The target was a topoisomerase C-terminal repeat-containing protein from Enterobacteriaceae.

Target sequence: ISISSNATPCPVCNNGFLRKRKGDMEAKSRSEGSMSRLEAPCPSCSKEIIIRPKGFFCSGCEFKIWSEVSGKKLTQNQVETLIKKGKTGEIKGFTSNKTGKKFDAAIVLQDKTTGKLGFQFSKK

Starting binder sequence: GANFDEVAKQVEDMDEEDAVDAIIMQIEMEYKDWKDQNEGKSKAEKKKALKKLVDAALKAIKKLEKKFGKNFAKQVKDSDIMKEIIKELKDM

Folding the sequences together gives this model.
């Protein structure tokens, strides 16, 4: 099932009616144990991080990592490394806004509380 | 923020054109992050956070201007992303 609501502040819980207790219907869906999750725990609260099409979202706090960064989609393995080590390996093919030229850089986890990302550019 | 300082150090070995592109890409990432982190906040809170972003970017540009010169600083400040951010601040 694809839940691509553009106005959703929480990608799991926004069903548009019951924001106070998003869990009314969710409580009956405890058999949803097939939801994919990262091996690495949230670096802020240590709870599970849920894999969704648009990104990786902590189940217990506001930590999130969007899967798309400057036109490149981060793989699960890259996100695992990012959380565990604080940065990815070099990722090729980011596109310069100004020249259209491709650029290589690692992604760094700049803020463990929010999941804010930054670039670490290669020297070569 | 702090990542602007790290990016500034990383681009010192690049040529000017690559350094411009790298800083612009970093600014774009920070602006997207600002939108995400400040969704639902008051207009005043959003504006304050965006101004901090701009101040950090300008400080990094000034540091790199010492190495690359005024053409570098002009290219980043005149970029589409910087113009968009400044317009956002003005409109708030």
């Amino acid at each position: 099932i694809s839940i691509s609501s553009n106005a959703t502040p929480c990608p799991v819980c926004n069903n548009g009616f019951l924001r106070k207790r998003k869990g009314d219907m969710e409580a009956k869906s405890r058999s949803e144990g097939s939801m994919s999750r990262l091996e690495a725990p949230c670096p802020s609260c240590s709870k599970e991080i849920i894999i969704r099409p648009k990104g990786f979202f902590c189940s217990g706090c506001e930590f999130k990592i969007w899967s798309e960064v400057s036109g490149k989609k981060l793989t699960q393995n890259q996100v695992e490394t990012l959380i565990k080590k604080g940065k990815t390996g070099e990722i090729k093919g980011f596109t310069s806004n100004k020249t259209g030229k491709k650029f290589d850089a690692a992604i760094v986890l700049q803020d463990k509380t929010t999941g804010k990302l930054g670039f670490q550019f290669s020297k070569k | 923020g702090a990542n602007f300082d790290e990016v500034a150090k990383q681009v010192e070995d690049m040529d000017e054109e690559d350094a411009v592109d790298a800083i612009i890409m970093q600014i774009e990432m920070e602006y997207k992050d600002w939108k995400d982190q400040n969704e639902g906040k008051s207009k005043a809170e959003k504006k304050k956070a965006l101004k901090k972003l701009v101040d950090a970017a300008l400080k990094a540009i000034k540091k790199l201007e010492k190495k690359f010169g005024k053409n570098f600083a002009k290219q980043v400040k005149d970029s589409d992303i910087m113009k968009e951010i400044i317009k956002e601040l003005k409109d708030m």

All structures and outcomes below were predicted by computation, and none was measured in an experiment.

## Step 1: D33E

Upon D33E, the complex was predicted to form about as readily as with the starting design. The change lengthened an acidic side chain in binder helix 2. Neither version could be placed reliably on the target, and D33 stayed.

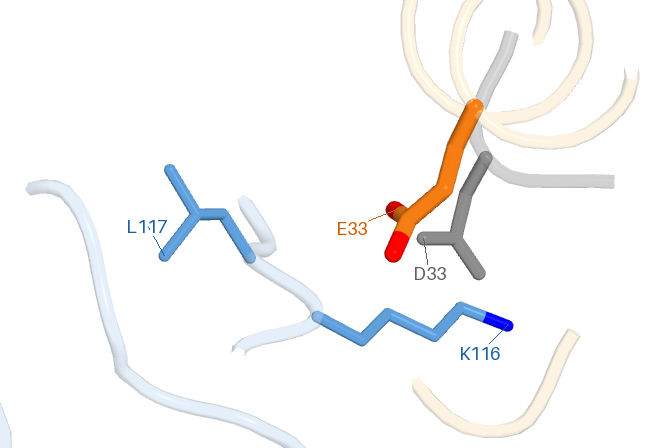
D33E near target K116 and L117, with the old side chain gray, the new one orange and target residues blue. Here and below, any dashes link polar atoms that lie close in one sampled model; only those that persist from model to model count as bonds in the text.

## Step 2: I24T+M25Y

Carrying I24T+M25Y, the binder had a weaker predicted interaction than the starting design. Two hydrophobic residues in helix 2 gained hydroxyl groups, one shrinking and the other becoming aromatic. The binding geometry remained uncertain, so contacts offered no explanation. Both changes were dropped.

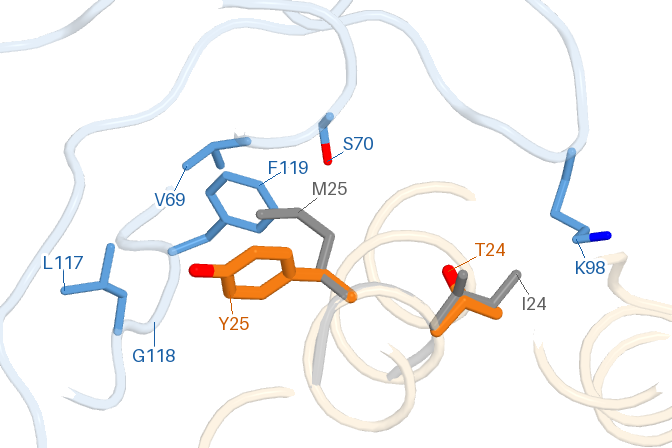
I24T+M25Y, with the old binder laid onto the new pose, near target K98, L117, G118 and F119.

## Step 3: M14L+Q75M

Engineered into the starting design, M14L+Q75M loosened predicted binding. It put a branched side chain in the loop after helix 1 and replaced an amide with a hydrophobic group in helix 4. With no dependable pose, neither change could be singled out, and neither was kept.

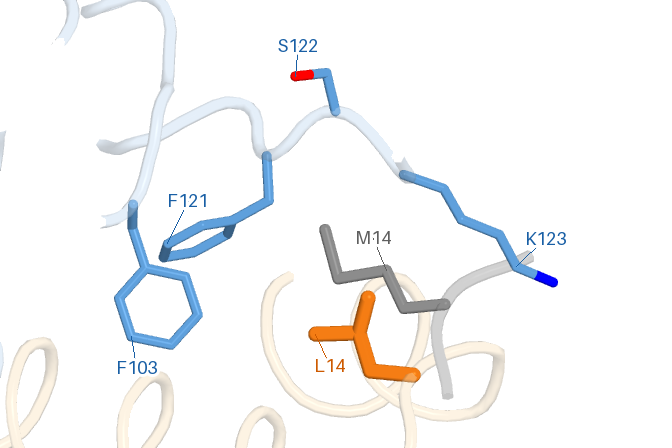
M14L near target F103, F121, S122 and K123.

## Step 4: A2E+Q10M

Against the target, A2E+Q10M was predicted to perform worse than the starting design. It added a negative charge to the binder's N-terminal loop and removed an amide from helix 1. The interface was still unresolved, leaving the cause unknown, and the pair was discarded.

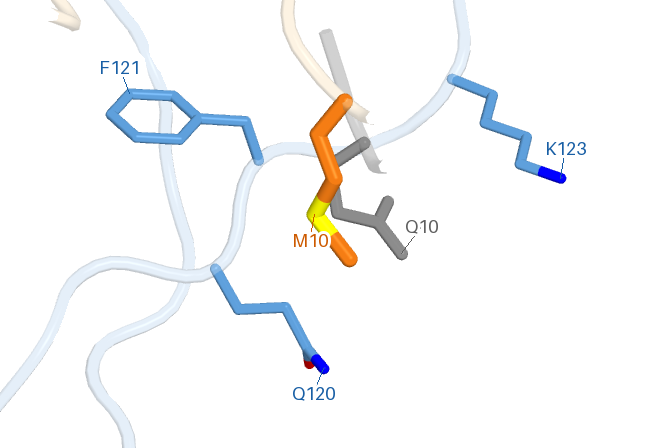
Q10M near target Q120, F121 and K123.

## Step 5: A22M

Taken on its own, A22M appeared to favor binding in the prediction. The binder, previously without a reliable position, now had one, with M22 in helix 2 resting against target F103 and F121. A long, flexible hydrophobic side chain probably reached these aromatic strand residues better than a methyl group could. This became the best design so far.

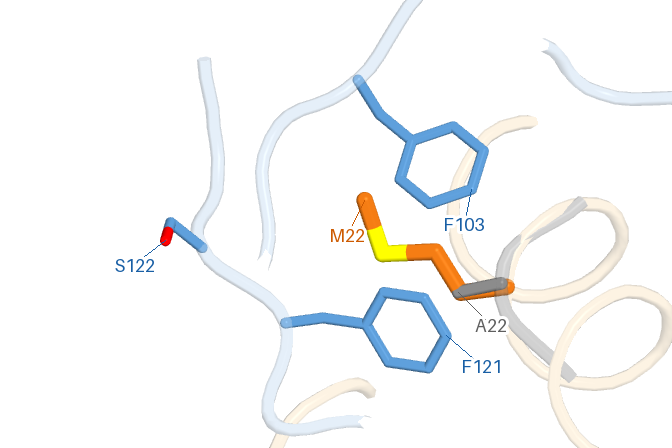
A22M near target F103, F121 and S122.

## Step 6: M14Y

For M14Y, predicted binding showed a large gain over the best design so far. In the binder's loop, M14 had only grazed target F121, S122 and K123. Y14 made a hydrogen bond to the backbone of target S122. Tyrosine holds a hydroxyl at the end of a rigid ring, and this plausibly turned a glancing contact into an anchor. Y14 was carried forward with M22.

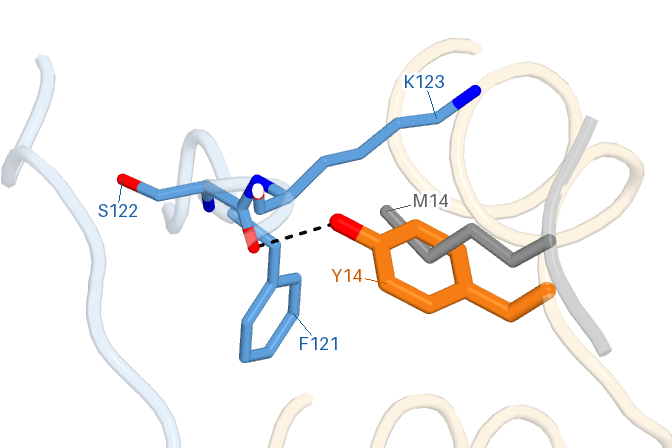
M14Y near target F121, S122 and K123.

## Step 7: D21H

Upon D21H, the complex was predicted to form far less readily. D21 in helix 2 had hydrogen-bonded to target S96 and T99 while lying against both and F103. H21 touched target T99, K101 and F103 but made neither bond. Binder V20 also lost target K98, and binder M25 lost target F121. A compact carboxylate seemed to suit the two hydroxyls in this lysine-rich region, where the bulkier ring may have displaced its neighbors. D21 was retained.

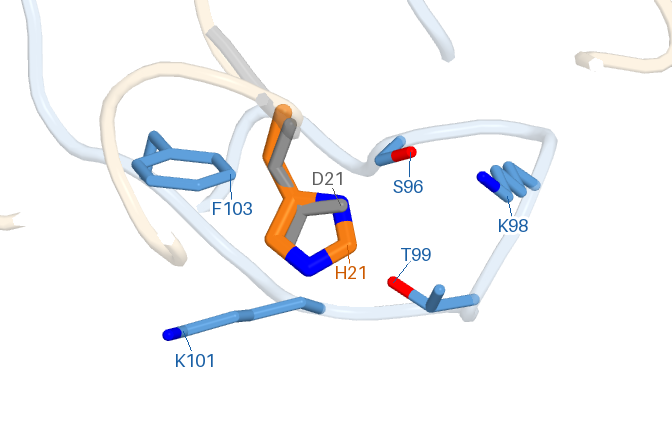
D21H near target S96, K98, T99, K101 and F103.

## Step 8: M29L

Carrying M29L, the binder roughly matched the best design so far in predicted interaction strength. M29 in helix 2 had lain along target L117, G118 and F119, and the shorter leucine kept G118 and F119. Hydrophobic cover of those residues was apparently enough. With no clear gain, M29 stayed.

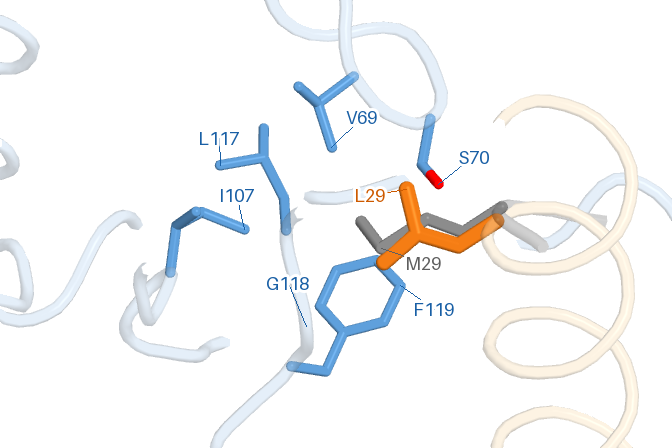
M29L near target L117, G118 and F119.

## Step 9: N3A

Engineered into the best design so far, N3A preserved predicted binding. N3 in helix 1 had hydrogen-bonded to target Q110 and touched Q110 and G118; alanine kept only the packing against Q110. Meanwhile, binder Q10 and Q37 gained hydrogen bonds to the backbones of target F119 and T114, respectively. The original bond was perhaps dispensable or compensated for. The change was not adopted.

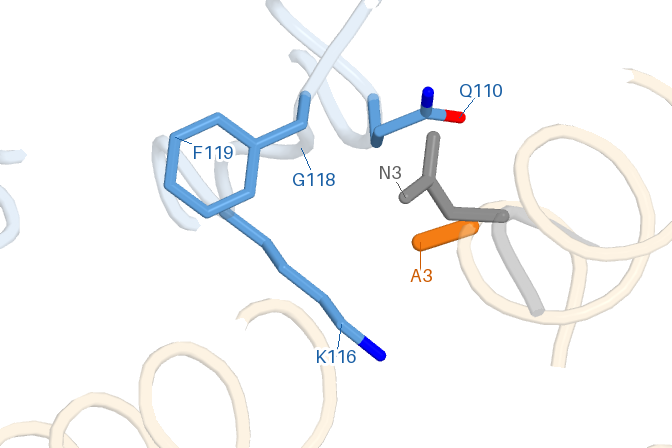
N3A near target Q110, K116, G118 and F119.

## Step 10: I24Q

Against the target, I24Q was predicted to perform worse than the best design so far. I24 in helix 2 had rested against target K98, which glutamine scarcely reached, and binder V20 lost its contact with K98 too. Lysine's hydrocarbon stem can accept nonpolar packing, so losing both contacts may have been the cost. I24 remained.

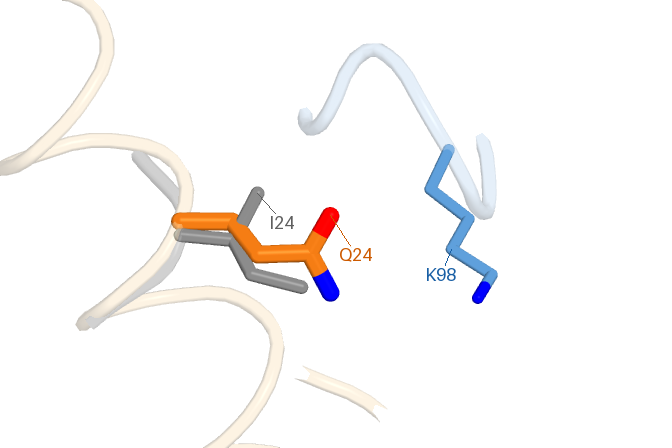
I24Q near target K98.

## Step 11: A73K

Taken on its own, A73K appeared binding-neutral in the prediction. Neither residue at this helix 4 position made lasting contact with the target, so the added charge probably had little to act on. It was not kept.

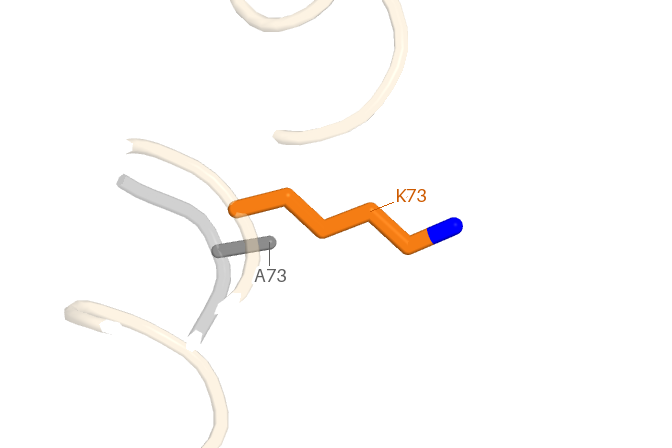
A73K, with no target residue close enough to be drawn.

## Step 12: N3S

For N3S, predicted binding was at parity with the best design so far. Like alanine, serine stayed against target Q110 but gave up the hydrogen bond to it and the contact with G118. Binder Q37 again bonded to the backbone of target T114. Position 3 thus seemed tolerant of small residues, polar or not, and N3 was left in place.

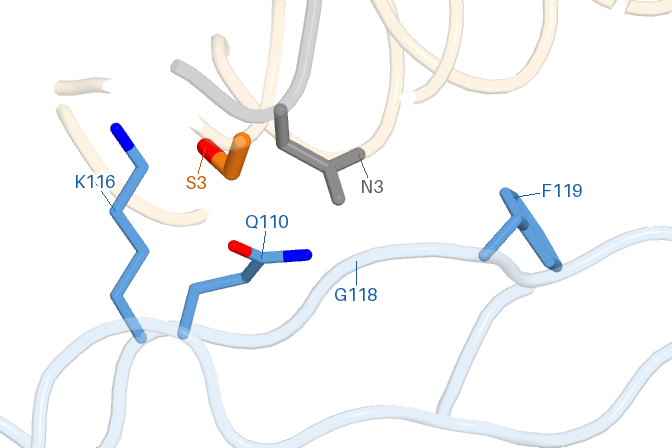
N3S near target Q110, K116, G118 and F119.

## Step 13: Q10L

Upon Q10L, the complex was predicted to form much less readily. Q10 in helix 1 had lain against target Q120 and hydrogen-bonded to the backbone of F121. With leucine, the binder no longer had a trustworthy pose. A nonpolar side chain cannot satisfy exposed backbone groups on a strand, which likely explained the loss. Q10M in step 4 was consistent with this, though it came with another change. Q10 was retained.

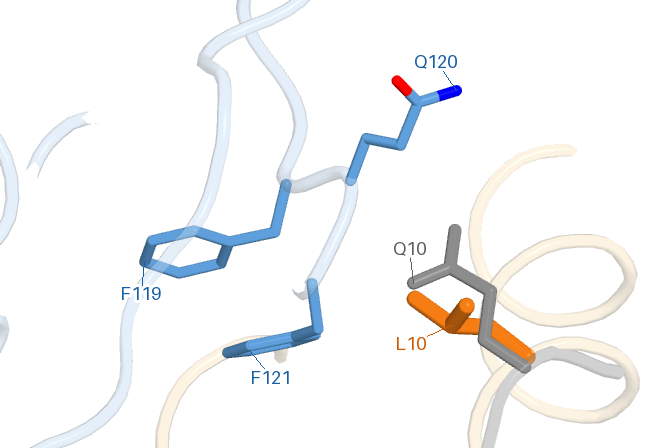
Q10L, with the variant laid onto the earlier design's pose, near target F119, Q120 and F121.

## Step 14: K32R

Carrying K32R, the binder had a predicted interaction about equal to that of the best design so far. K32 in helix 2 had only brushed target W66. Arginine's longer side chain hydrogen-bonded to the backbone of target E68, and binder D36 came against target K64. These additions brought no clear benefit, perhaps because they were peripheral, and K32 stayed.

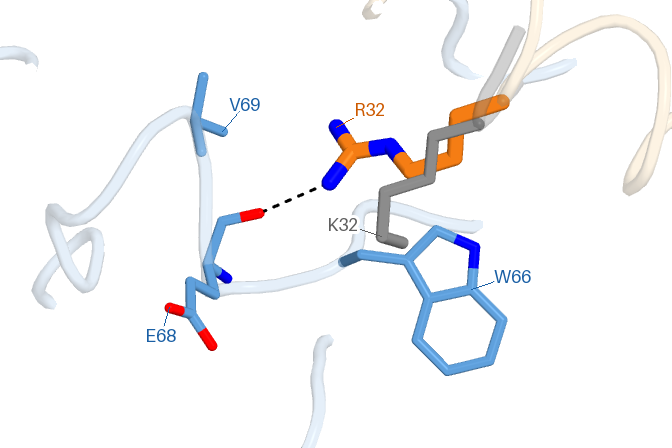
K32R near target W66, E68 and V69.

## Step 15: M25K

Engineered into the best design so far, M25K greatly loosened predicted binding. M25 in helix 2 had nestled among target F94, S96, F103, F119 and F121. With lysine there, the binder could not be placed reliably. The side chains are similar in length, but burying a charge in this aromatic patch would be costly, the likely reason for the loss. M25 was retained.

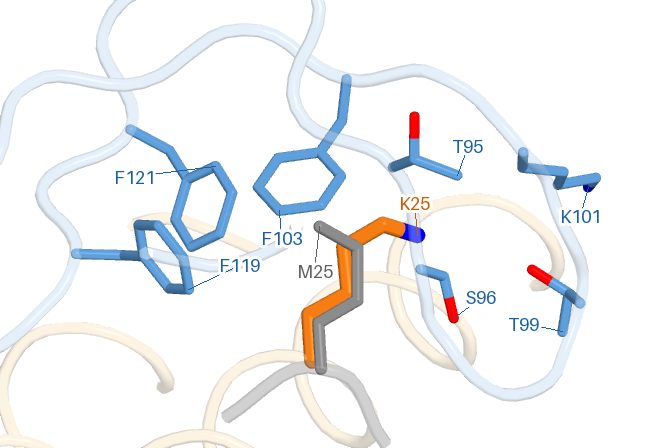
M25K near target S96, F103, F119 and F121.

## Step 16: M22A+M29L

Against the target, M22A+M29L was predicted to perform far worse than the best design so far. In helix 2, A22 kept target F121 but lost F103, and L29 again lost target L117. Binder Q10 and V11 gained packing on target F121, and Y14 on target S122. However, binder D18 lost target F103, V20 lost target K98, and D21 lost its hydrogen bond to target S96.

Because M29L alone had been neutral, M22A was the likely cause. Methionine's reach to target F103 may have helped seat this whole stretch of helix. Both changes were rejected.

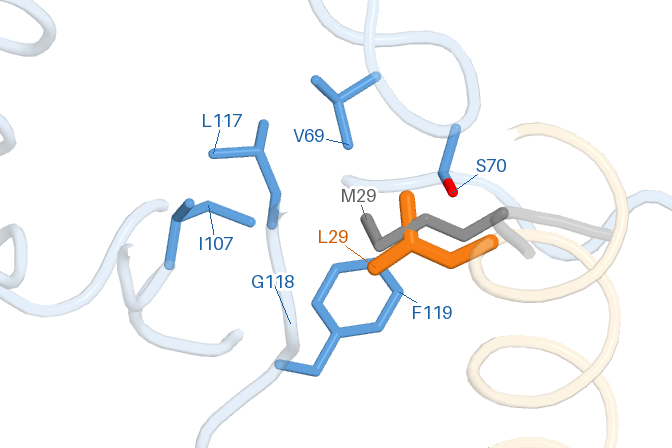
M29L near target L117, G118 and F119.

## Step 17: I24T

Taken on its own, I24T appeared binding-neutral in the prediction. Threonine made only faint contact with target K98, where isoleucine had packed. Glutamine had lost the same packing and fared worse, so that contact alone did not explain step 10. The difference may have been that threonine, branched like isoleucine, left binder V20 against target K98. I24 stayed.

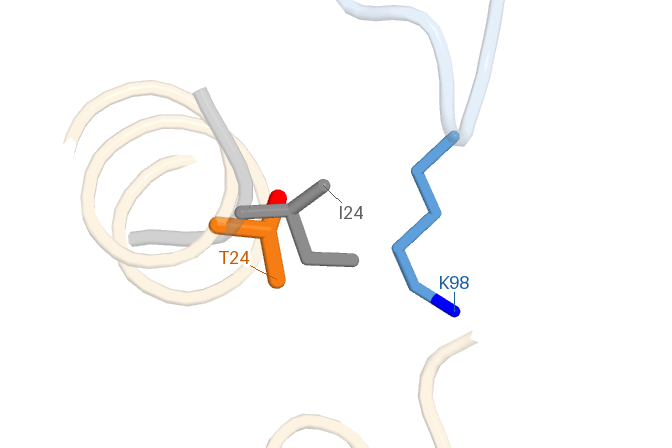
I24T near target K98.

## Step 18: A2N+E30D

For A2N+E30D, predicted binding showed a gain over the best design so far. In the N-terminal loop, A2 had hardly touched target Q110, whereas N2 formed a backbone hydrogen bond with it. In helix 2, E30's salt bridge with target K116 was lost, and the shorter D30 only skimmed K116 and L117. Binder N3 gained a hydrogen bond to the backbone of target F119, and binder E17 a salt bridge with target K101.

The new bonds may have outweighed the lost bridge, but neither change was tested alone. Both were carried forward.

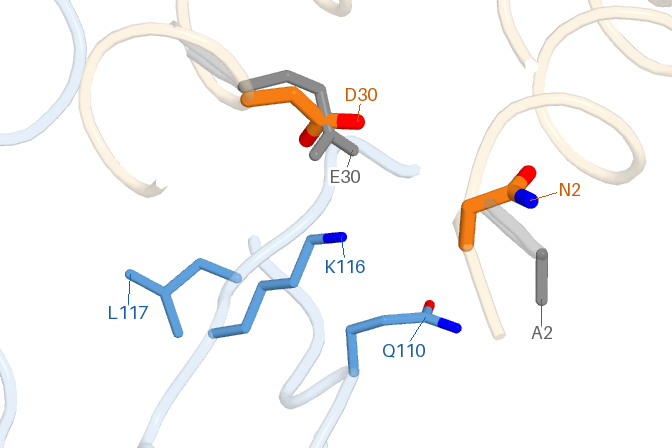
A2N+E30D near target Q110, K116 and L117.

## Step 19: I24L

Upon I24L, the complex was predicted to form about as readily as with the best design so far. Leucine kept isoleucine's packing against target K98, as might be expected of a similar hydrophobic residue. Binder M25 gained contact with target T95, while binder E17 lost its salt bridge with target K101. The exchange brought no clear advantage, and I24 remained.

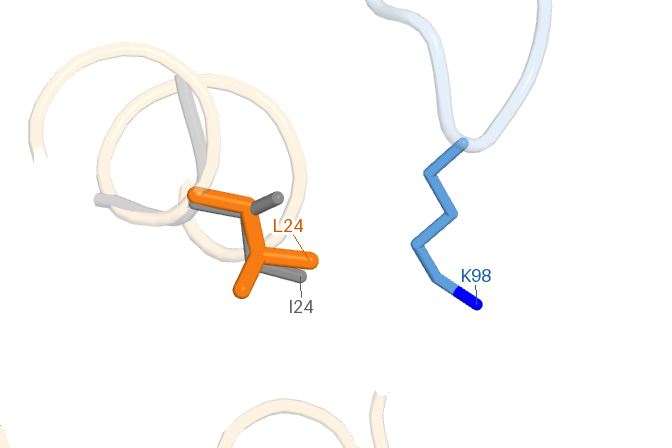
I24L near target K98.

## The best design overall

The best design came from step 18 and carried A2N+M14Y+A22M+E30D. It was predicted to bind far better than the starting design, with a confidently modelled interface.

Final binder sequence: GNNFDEVAKQVEDYDEEDAVDMIIMQIEMDYKDWKDQNEGKSKAEKKKALKKLVDAALKAIKKLEKKFGKNFAKQVKDSDIMKEIIKELKDM

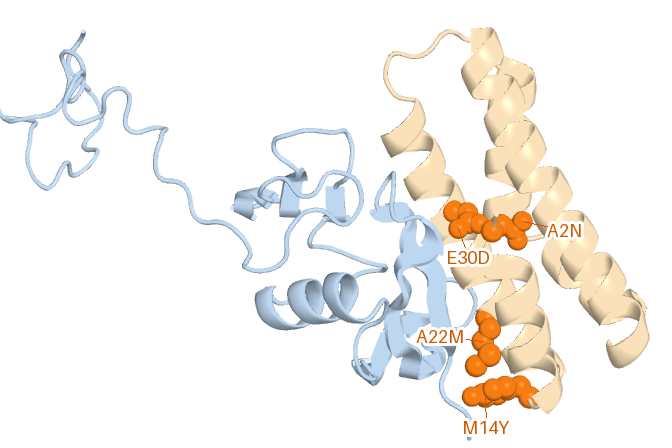
The whole final complex, with the target pale blue, the binder pale orange and the side chains that differ from the start as orange spheres.

## What this target wants from a binder

The predictions favored hydrophobic side chains against the aromatic patch of target F94, F103, F119 and F121. Methionines at binder positions 22 and 25 served this role, and shrinking the former or charging the latter appeared very costly. Beside them, position 29 accepted methionine or leucine over target G118 and F119.

Around that core, the predictions favored well-placed hydrogen bonds: binder D21 to target S96 and T99, binder Q10 to the backbone of target F121, and binder Y14 to the backbone of target S122. Histidine at 21 and leucine at 10 were changes to avoid. Binder N2 with D30 was favored as a pair. The final model also placed acidic binder E17 and D18 against target K101, and bonded binder Q26 to the backbone of target F119, though these positions were never varied.

The edges were more forgiving. Binder position 24, beside target K98, tolerated isoleucine, leucine or threonine, but glutamine was disfavored. The changes tried at binder positions 3, 32 and 73 made little predicted difference, even when they added a hydrogen bond.